# Side-chain replacements in a minibinder against a DUF2185 protein

Target, a DUF2185 domain-containing protein from Alphaproteobacteria: TAQTGRTQDCTRPRRRNLTSTLAMREPSTQDLPIHWQDVRRSSSIWSSGHAPVKVFRLKAEEIRTLARGRGGAIASDRIPVDGRPVGYMYRSSPRNPQDSGWAFLAGDEDEAYMADATKHGVYDVNTIANYDPEIIPLLDAPIGSAFVRGPSGLVRDPQGAPQD

Starting minibinder, 74 residues: QNFKEDLPIQGISPDSDGIFTIQAQVGDKQALGKYDTKTKELELAKVSNNMTKEEIEEFKEVMFKKFKKLMGLQ

Predicted structure:
């Protein structure tokens, strides 16, 4: 699945089949911020590279119930790992009943970043709401909606969600 | 310690072809799991070294349950 969105234009970040994109990646290794013990040494799912352990800005104890029952979403690491606010969000057709259809981006992800599935993840919508509560009043927007951060906050993008 | 309903999944990320990495945390206890879409099994890859065998199994059970719910799996 190709993702096309070089510089993240606030009005038209590219759509993607992130579920298919999320199945393809090159592993990388990073220093871990905490002590770990390995519980498995099988080669079947432990190729020579491992996905890096991400260091999330919010701990579990800091997550509050702000957007209950909204299902899952995809977000770039720039939000929960780098702590950036949502700069672009759009709603695609849900793939299953638990999928909200939302994707959340910081808005400046370039083409290479968008193509790197390991720089993204699946989250409960509530988790993203804890990182940026400004999304909350927008979560009922219909499929096809998109919002981009302007000077006074997130505003509707009249172009709507990117095409698959 | 009962992690059932309160174990948050911090994030679910792709790893390699058909593999998802799941991170979960409660307090100072953490685990990294791998879900293989071909075998449909989750295995823990790393756990923090402050966890008992019983806690590791409970983390795995709850992580798998929450992962399946969030991903829309049966």
């Amino acid at each position: 699945t190709a993702q096309t969105g070089r510089t993240q234009d606030c009005t038209r970040p590219r759509r993607r089949n992130l579920t298919s994109t999320l199945a393809m990646r090159e592993p990388s290794t990073q220093d871990l911020p905490i002590h770990w013990q390995d519980v498995r040494r099988s080669s079947s799912i432990w190729s020579s590279g491992h996905a890096p352990v991400k260091v999330f800005r919010l701990k579990a104890e800091e997550i509050r119930t702000l957007a209950r029952g909204r299902g899952g979403a995809i977000a770039s690491d720039r939000i929960p790992v780098d702590g950036r606010p949502v700069g672009y969000m759009y709603r695609s057709s849900p793939r299953n009943p638990q999928d909200s259809g939302w994707a959340f981006l910081a808005g400046d992800e370039d083409e290479a970043y968008m193509a790197d599935a390991t720089k993204h993840g699946v989250y409960d919508v509530n988790t993203i709401a804890n990182y940026d509560p400004e999304i909350i009043p927008l979560l009922d927007a219909p499929i096809g909606s998109a919002f981009v951060r302007g000077p006074s906050g997130l505003v509707r993008d009249p172009q709507g969600a990117p095409q698959d | 310690q009962n992690f059932k309903e309160d174990l948050p999944i911090q994030g679910i990320s792709p790893d390699s072809d058909g593999i998802f990495t799941i991170q979960a945390q409660v307090g100072d206890k953490q685990a990294l799991g791998k879900y293989d879409t071909k075998t449909k099994e989750l295995e823990l890859a790393k756990v923090s070294n402050n966890m008992t065998k019983e806690e590791i199994e409970e983390f795995k059970e709850v992580m798998f349950k929450k992962f399946k719910k969030l991903m829309g799996l049966q």

The binder starts with its four strands and a helix against the target. The site includes a target strand (Val122 to Asp124), loop residues Val53, Lys54 and Phe56, and helical residues Leu22, Trp36, Ala60 and Glu61. All structures and binding changes here are computed, not measured in the lab. Each trial modifies the parent sequence, the best design up to that point.

## Trial 1

The variant with tryptophan in place of binder Asp17 is predicted to bind less strongly than the parent sequence. This loop residue goes from grazing target Met24 to grazing target Ser28, so the large ring finds little to cover. The binder shifts, and its Gln25 loses a hydrogen bond to the target's Ala60 backbone.

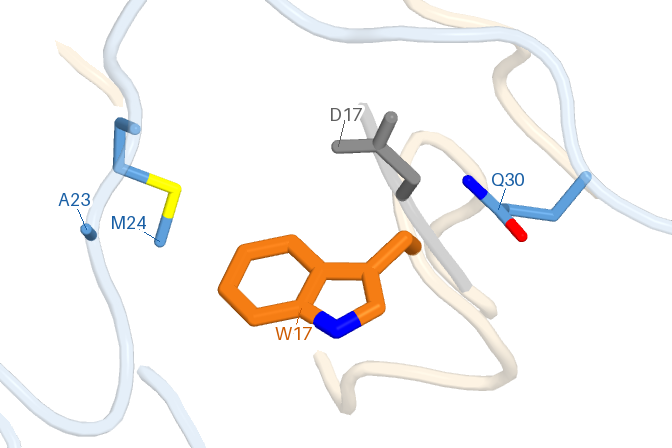
Tryptophan in place of binder Asp17 near target Met24 and Gln30, with the old side chain gray, the new one orange and target residues blue. Here and below, any dashes link polar atoms that lie close in one sampled model; the text follows the consensus of the predictions, so the two can differ.

## Trial 2

Aspartate in place of binder Asn49 gives a binder predicted to be about as tight as the parent sequence. The loop asparagine only brushes target His35 and Gln37, and aspartate makes no lasting contact, suggesting that this position contributes little.

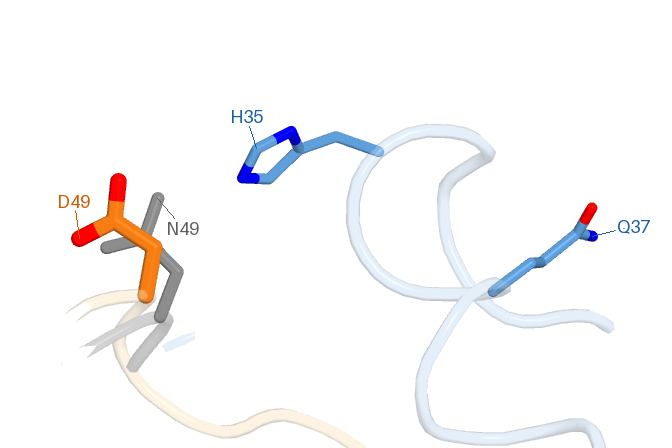
Aspartate in place of binder Asn49, with target His35 and Gln37.

## Trial 3

In predicted binding, valine in place of binder Ile19 is neither a gain nor a loss. This second-strand residue trades a glancing contact with target Ile45 for packing against target Trp46. Either branched hydrophobic side chain seems to serve, and the parent sequence stands.

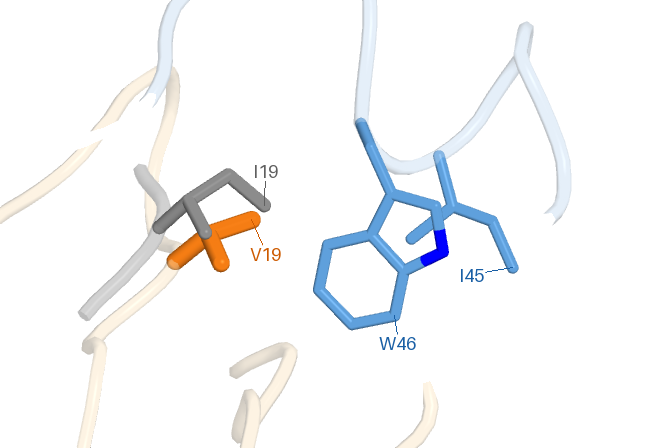
Valine in place of binder Ile19, with target Ile45 and Trp46.

## Trial 4

With lysine in place of binder Gly27, modelled recognition of the target is better. This loop position keeps its backbone hydrogen bond to target Glu61 and now also packs against that residue. The added contact plausibly outweighs a lost hydrogen bond between binder Met71 and target Asn96. Lys27 joins the parent sequence.

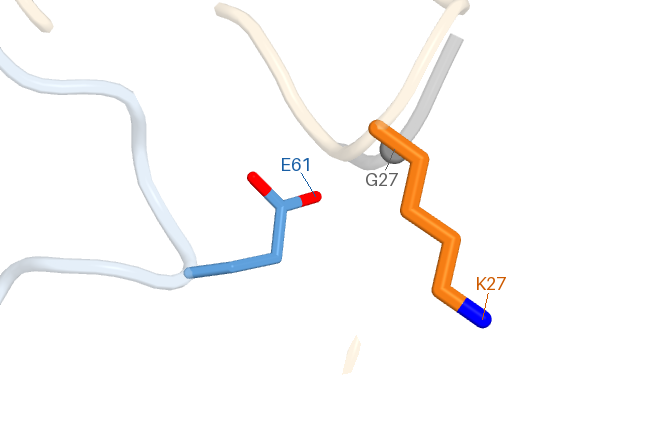
Lysine in place of binder Gly27, with target Glu61.

## Trial 5

If the binder takes isoleucine in place of Gln23, threonine in place of Glu41, arginine in place of Lys66 and phenylalanine in place of Leu70, it is expected to bind far worse. No reliable pose emerges.

In the parent sequence, Gln23 lies against target Val53, Lys54 and Phe56 and hydrogen-bonds to the Lys54 backbone, which an isoleucine side chain cannot do. Binder Lys66 forms a salt bridge with target Asp124, binder Leu70 rests against that aspartate, and binder Glu41 has no stable contact. No single replacement can be blamed.

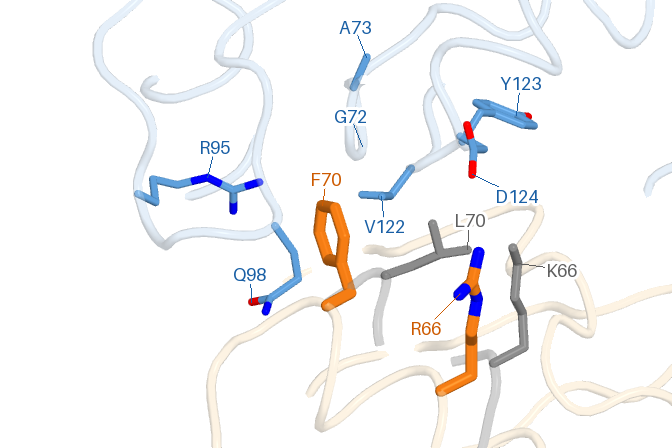
Phenylalanine in place of binder Leu70 and arginine in place of Lys66, with target Gln98, Val122, Tyr123 and Asp124.

## Trial 6

Isoleucine in place of binder Gln30 has a strongly unfavorable predicted effect. Both side chains pack against target Ile34 and Trp36 from the third strand, so local contacts do not explain the drop. Elsewhere, the binder loses packing against target Lys54, Phe56 and Lys59.

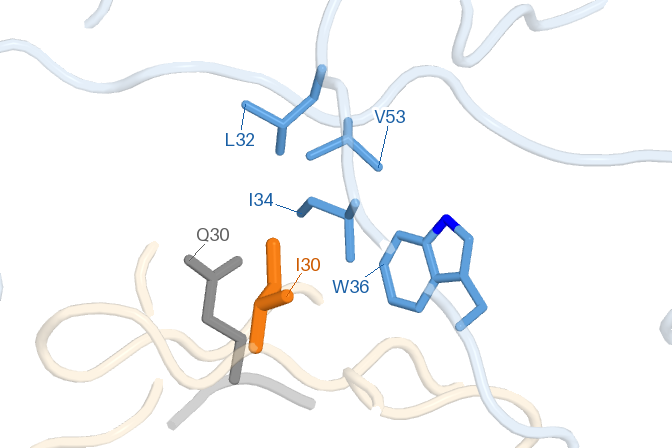
Isoleucine in place of binder Gln30, with target Ile34 and Trp36.

## Trial 7

The variant with valine in place of binder Ile12 is predicted to bind about as strongly as the parent sequence, and is not kept. The shorter first-strand side chain stops packing against target Val122, but the hydrogen bond between their backbones survives. Binder Leu70 now reaches Val122, perhaps compensating.

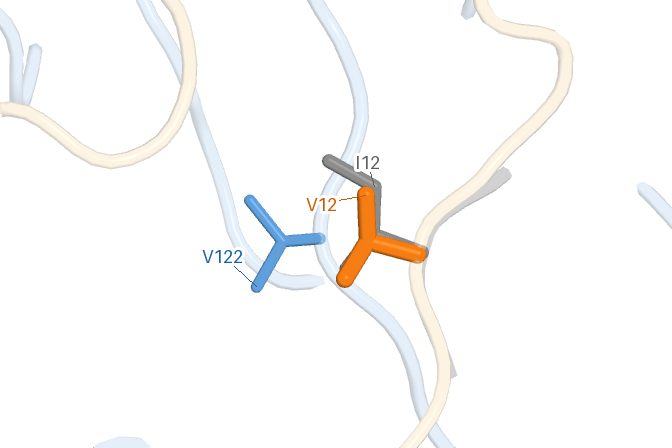
Valine in place of binder Ile12, with target Val122.

## Trial 8

Phenylalanine in place of binder Lys46 gives a much looser binder in the prediction. From the fourth strand, lysine lies against target Trp36 and Trp46, whose rings suit a long, flexible cation. Phenylalanine meets target Arg40 and His50 instead. The binder moves and loses hydrogen bonds to target Ala60 and Glu61, which new packing on target Ile45 and Trp46 apparently cannot offset.

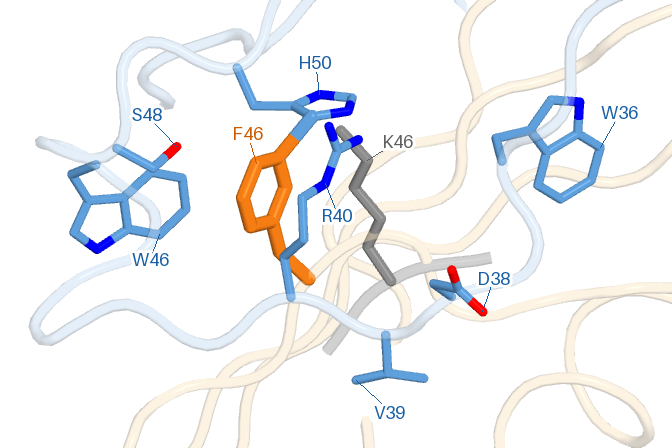
Phenylalanine in place of binder Lys46, with target Trp36, Arg40, Trp46 and His50.

## Trial 9

In the binder, arginine in place of Val26, tryptophan in place of Gln30, lysine in place of Leu44 and histidine in place of Lys66 are together a large predicted step backward. Position 26 stays marginal, while the other three lose their target partners: Ile34 and Trp36 for position 30, Val39 for position 44, and the Asp124 salt bridge for position 66. Putting a charge where leucine met valine could be costly, but the effects cannot be separated.

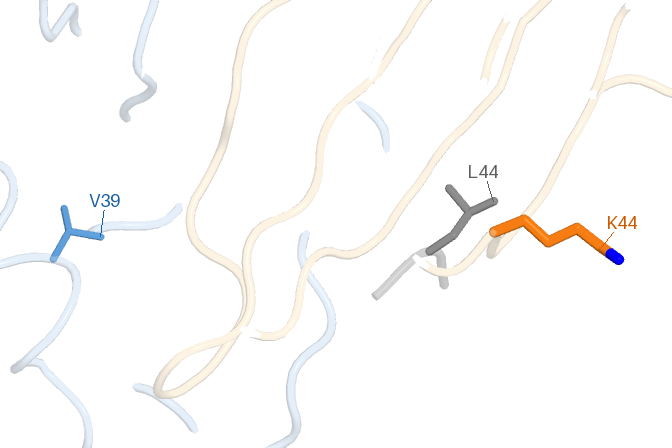
Lysine in place of binder Leu44, with target Val39.

## Trial 10

With leucine in place of binder Lys34, modelled recognition is poorer. This third-strand lysine has no persistent contact in the parent sequence, whereas leucine packs against target Trp46. The binder shifts, however, and gives up packing on target Lys54, Lys59 and Glu61. A new hydrophobic contact may cost more elsewhere than it earns.

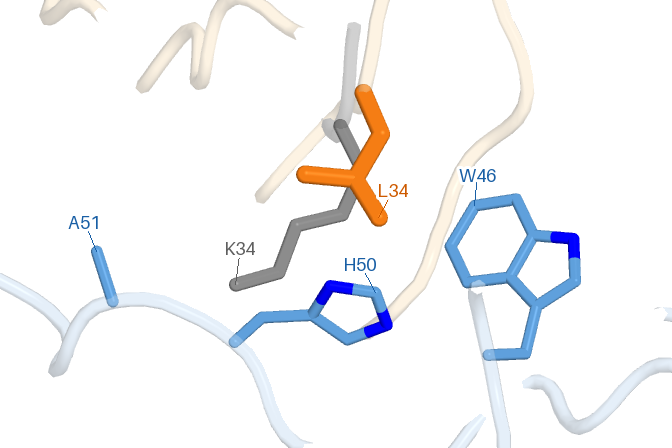
Leucine in place of binder Lys34, with target Trp46, His50 and Ala51.

## Trial 11

If the binder takes histidine in place of Ser16, glutamate in place of Gln23, leucine in place of Met51 and phenylalanine in place of Leu70, it is expected to bind far worse. The complex cannot be modelled with confidence. Binder Ser16 and Met51 only skim the target in the parent sequence. Glutamate lacks the amide donor with which binder Gln23 can bond to the target's Lys54 backbone. As in trial 5, positions 23 and 70 change together, making both suspects without isolating either.

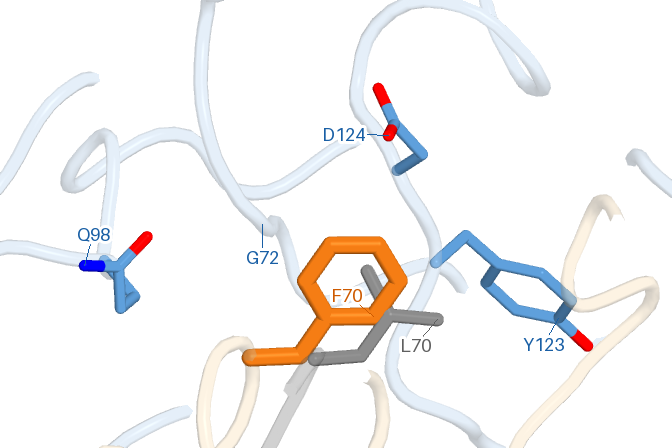
Phenylalanine in place of binder Leu70, with target Gln98, Tyr123 and Asp124.

## Trial 12

Lysine in place of binder Glu43 has an unfavorable predicted effect. The glutamate, on the fourth strand, sits against target Arg40, while lysine makes no lasting contact and the binder shifts. The likely cause is that like charges replace a complementary pair.

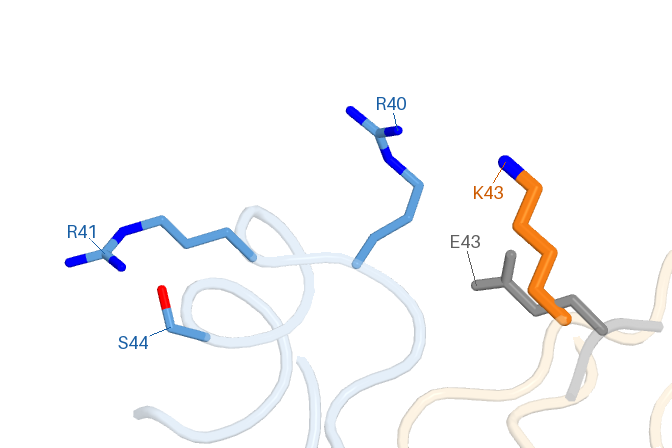
Lysine in place of binder Glu43, with target Arg40, Arg41 and Ser44.

## Trial 13

The variant with asparagine in place of binder Pro14 is predicted to bind much less strongly than the parent sequence. The first-strand proline nestles against target Leu22 and Ala117, and without it no dependable pose is found. Its ring probably supplies both a nonpolar surface and a backbone restraint that asparagine lacks.

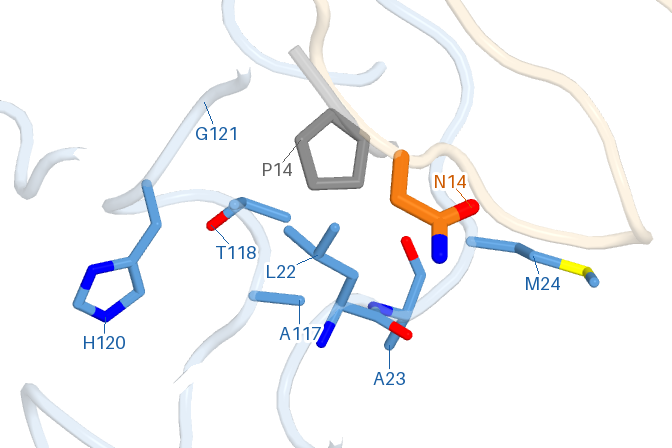
Asparagine in place of binder Pro14, with target Leu22, Ala117 and Thr118.

## Trial 14

Glycine in place of binder Lys69 gives a far looser binder in the prediction. Lysine packs against target Gln98 from the helix, whereas glycine hardly reaches it and may also destabilize the helix. The binder shifts, and its Gln25 loses hydrogen bonds to target Ala60 and Glu61.

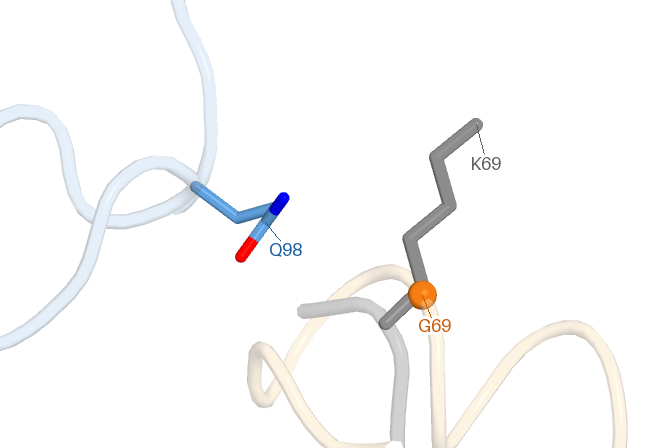
Glycine in place of binder Lys69, with target Gln98.

## Trial 15

In the binder, proline in place of Ser16, arginine in place of Asp17, tyrosine in place of Lys27 and leucine in place of Val47 are together neither a predicted gain nor a loss. Pro16 gains packing on target Thr118, and Arg17 stays unengaged. Tyr27 keeps both contacts with target Glu61, so these do not require a positive charge. Leu47 loses the backbone pairing with target Gln37 and only grazes target Val39. Gains and losses may cancel, and none of these replacements is kept.

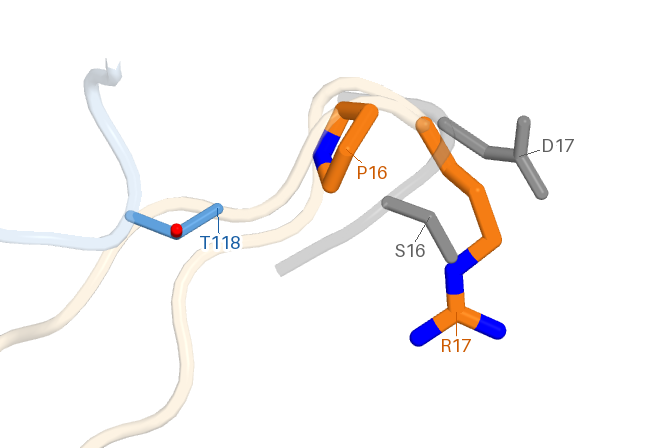
Arginine in place of binder Asp17 and proline in place of Ser16 near target Thr118, with the old binder laid onto the new pose.

## Trial 16

When the binder has valine in place of Ile12, threonine in place of Ser13, alanine in place of Val26 and serine in place of Thr52, modelled recognition is better. Val12 keeps its backbone bond to target Val122, Ala26 stays marginal, and Ser52 has no stable contact. Thr13 preserves serine's hydrogen bond to target Lys54 and, with an extra methyl group, adds packing on target Ala51 and Thr118. That is a plausible source of the gain, though it is not tested alone.

Binder Leu70 also gains target Val122 and Tyr123, while the salt bridge from binder Lys66 to target Asp124 disappears. All four replacements enter the parent sequence.

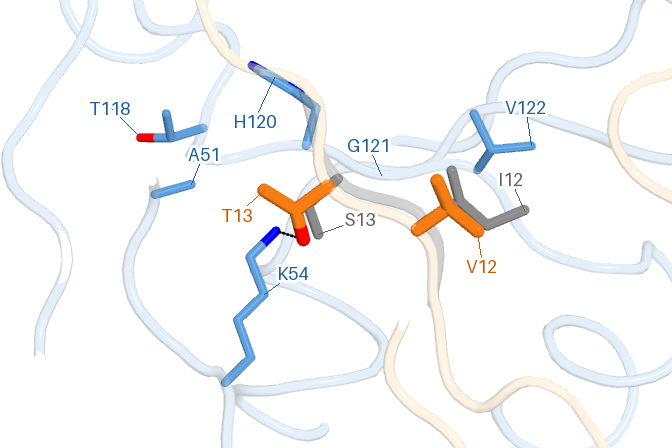
Threonine in place of binder Ser13 and valine in place of Ile12, with target Ala51, Lys54, Thr118 and Val122.

## Trial 17

If isoleucine is put in place of binder Pro8, the binder is expected to bind better. Both residues pack against target Ala60, and the shifted pose actually loses hydrogen bonds to target Glu61, so the contacts do not explain the gain. Isoleucine may simply suit the first strand better than proline. Ile8 is carried forward.

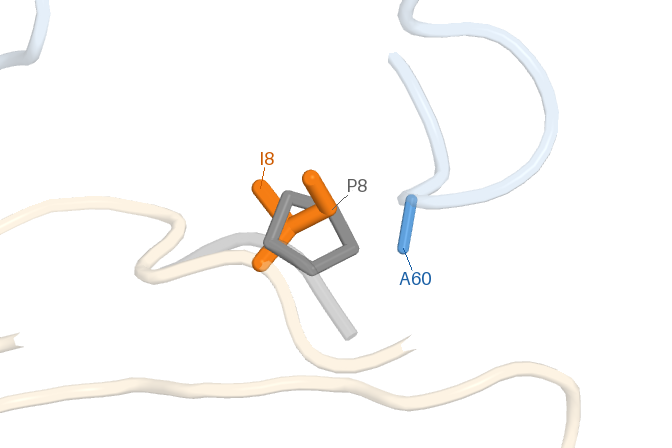
Isoleucine in place of binder Pro8, with target Ala60.

## Trial 18

Tyrosine in place of binder Lys34 has essentially no predicted effect and is not kept. Lysine lies against target Trp36 in this parent sequence, while tyrosine meets target Trp46 and His50. Binder Asp15 gains a hydrogen bond to the target's Ala51 backbone, but binder Pro14 leaves target Leu22. As in trial 10, reaching Trp46 from here brings no net benefit.

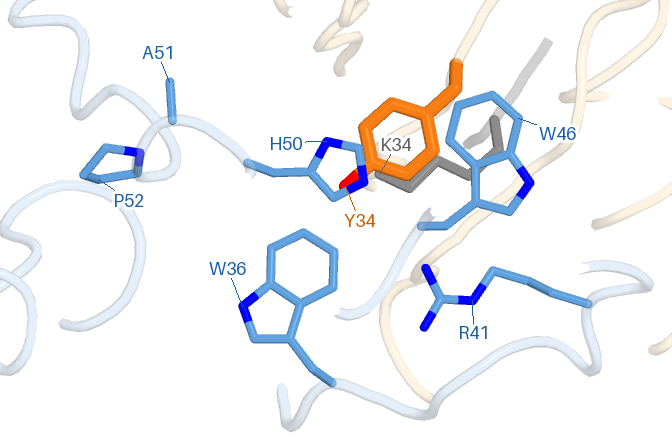
Tyrosine in place of binder Lys34, with target Trp36, Trp46 and His50.

## Trial 19

The variant with tyrosine in place of binder Gln25 is predicted to bind less strongly than the parent sequence. Both second-strand residues pack against target Ala60, but only glutamine hydrogen-bonds to its backbone. That loss may account for the decline, along with binder Leu70 slipping off target Tyr123.

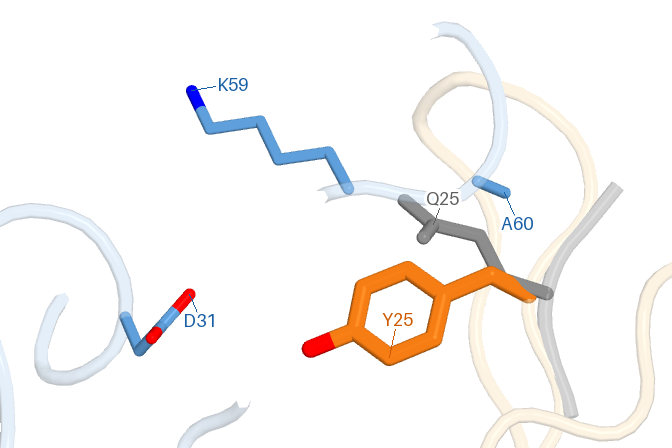
Tyrosine in place of binder Gln25, with target Asp31, Lys59 and Ala60.

## The resulting design

The best design comes from trial 17: QNFKEDLIIQGVTPDSDGIFTIQAQAKDKQALGKYDTKTKELELAKVSNNMSKEEIEEFKEVMFKKFKKLMGLQ

It differs from the start by carrying Ile8, Val12, Thr13, Ala26, Lys27 and Ser52. Its interface is modelled with confidence, and it is predicted to bind far better than the starting binder.

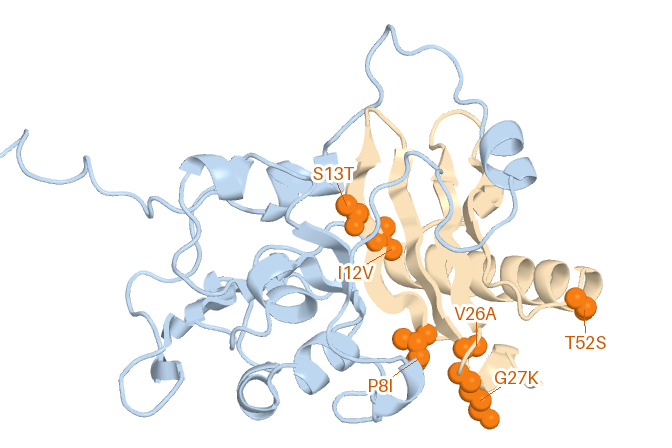
The whole final complex, with the target pale blue, the binder pale orange and side chains that differ from the start as orange spheres.

## What the target wants

On the binder's first strand, the predictions favor isoleucine at 8 against target Ala60, isoleucine or valine at 12 pairing with the target's Val122 backbone, a small hydroxyl side chain at 13 for target Lys54, and proline at 14 against target Leu22 and Ala117. On the second strand, they favor glutamines at 23 and 25, bonding to the target's Lys54 and Ala60 backbones, although position 23 is never changed alone.

Elsewhere in the binder, they favor keeping Gln30, a side chain rather than glycine at 27, an acid at 43 for target Arg40, lysine at 46 against target Trp46, and lysine at 69 in the helix. Binder Leu70 and Met71 cover target Val122, though neither is tested singly.

The predictions argue against reversing the charge at binder position 43, putting glycine at 69 or asparagine at 14, and adding hydrophobic bulk for its own sake. Aromatic or aliphatic replacements of the binder's polar residues at 17, 25, 30, 34 and 46 bring no predicted gain, and most cost contacts elsewhere.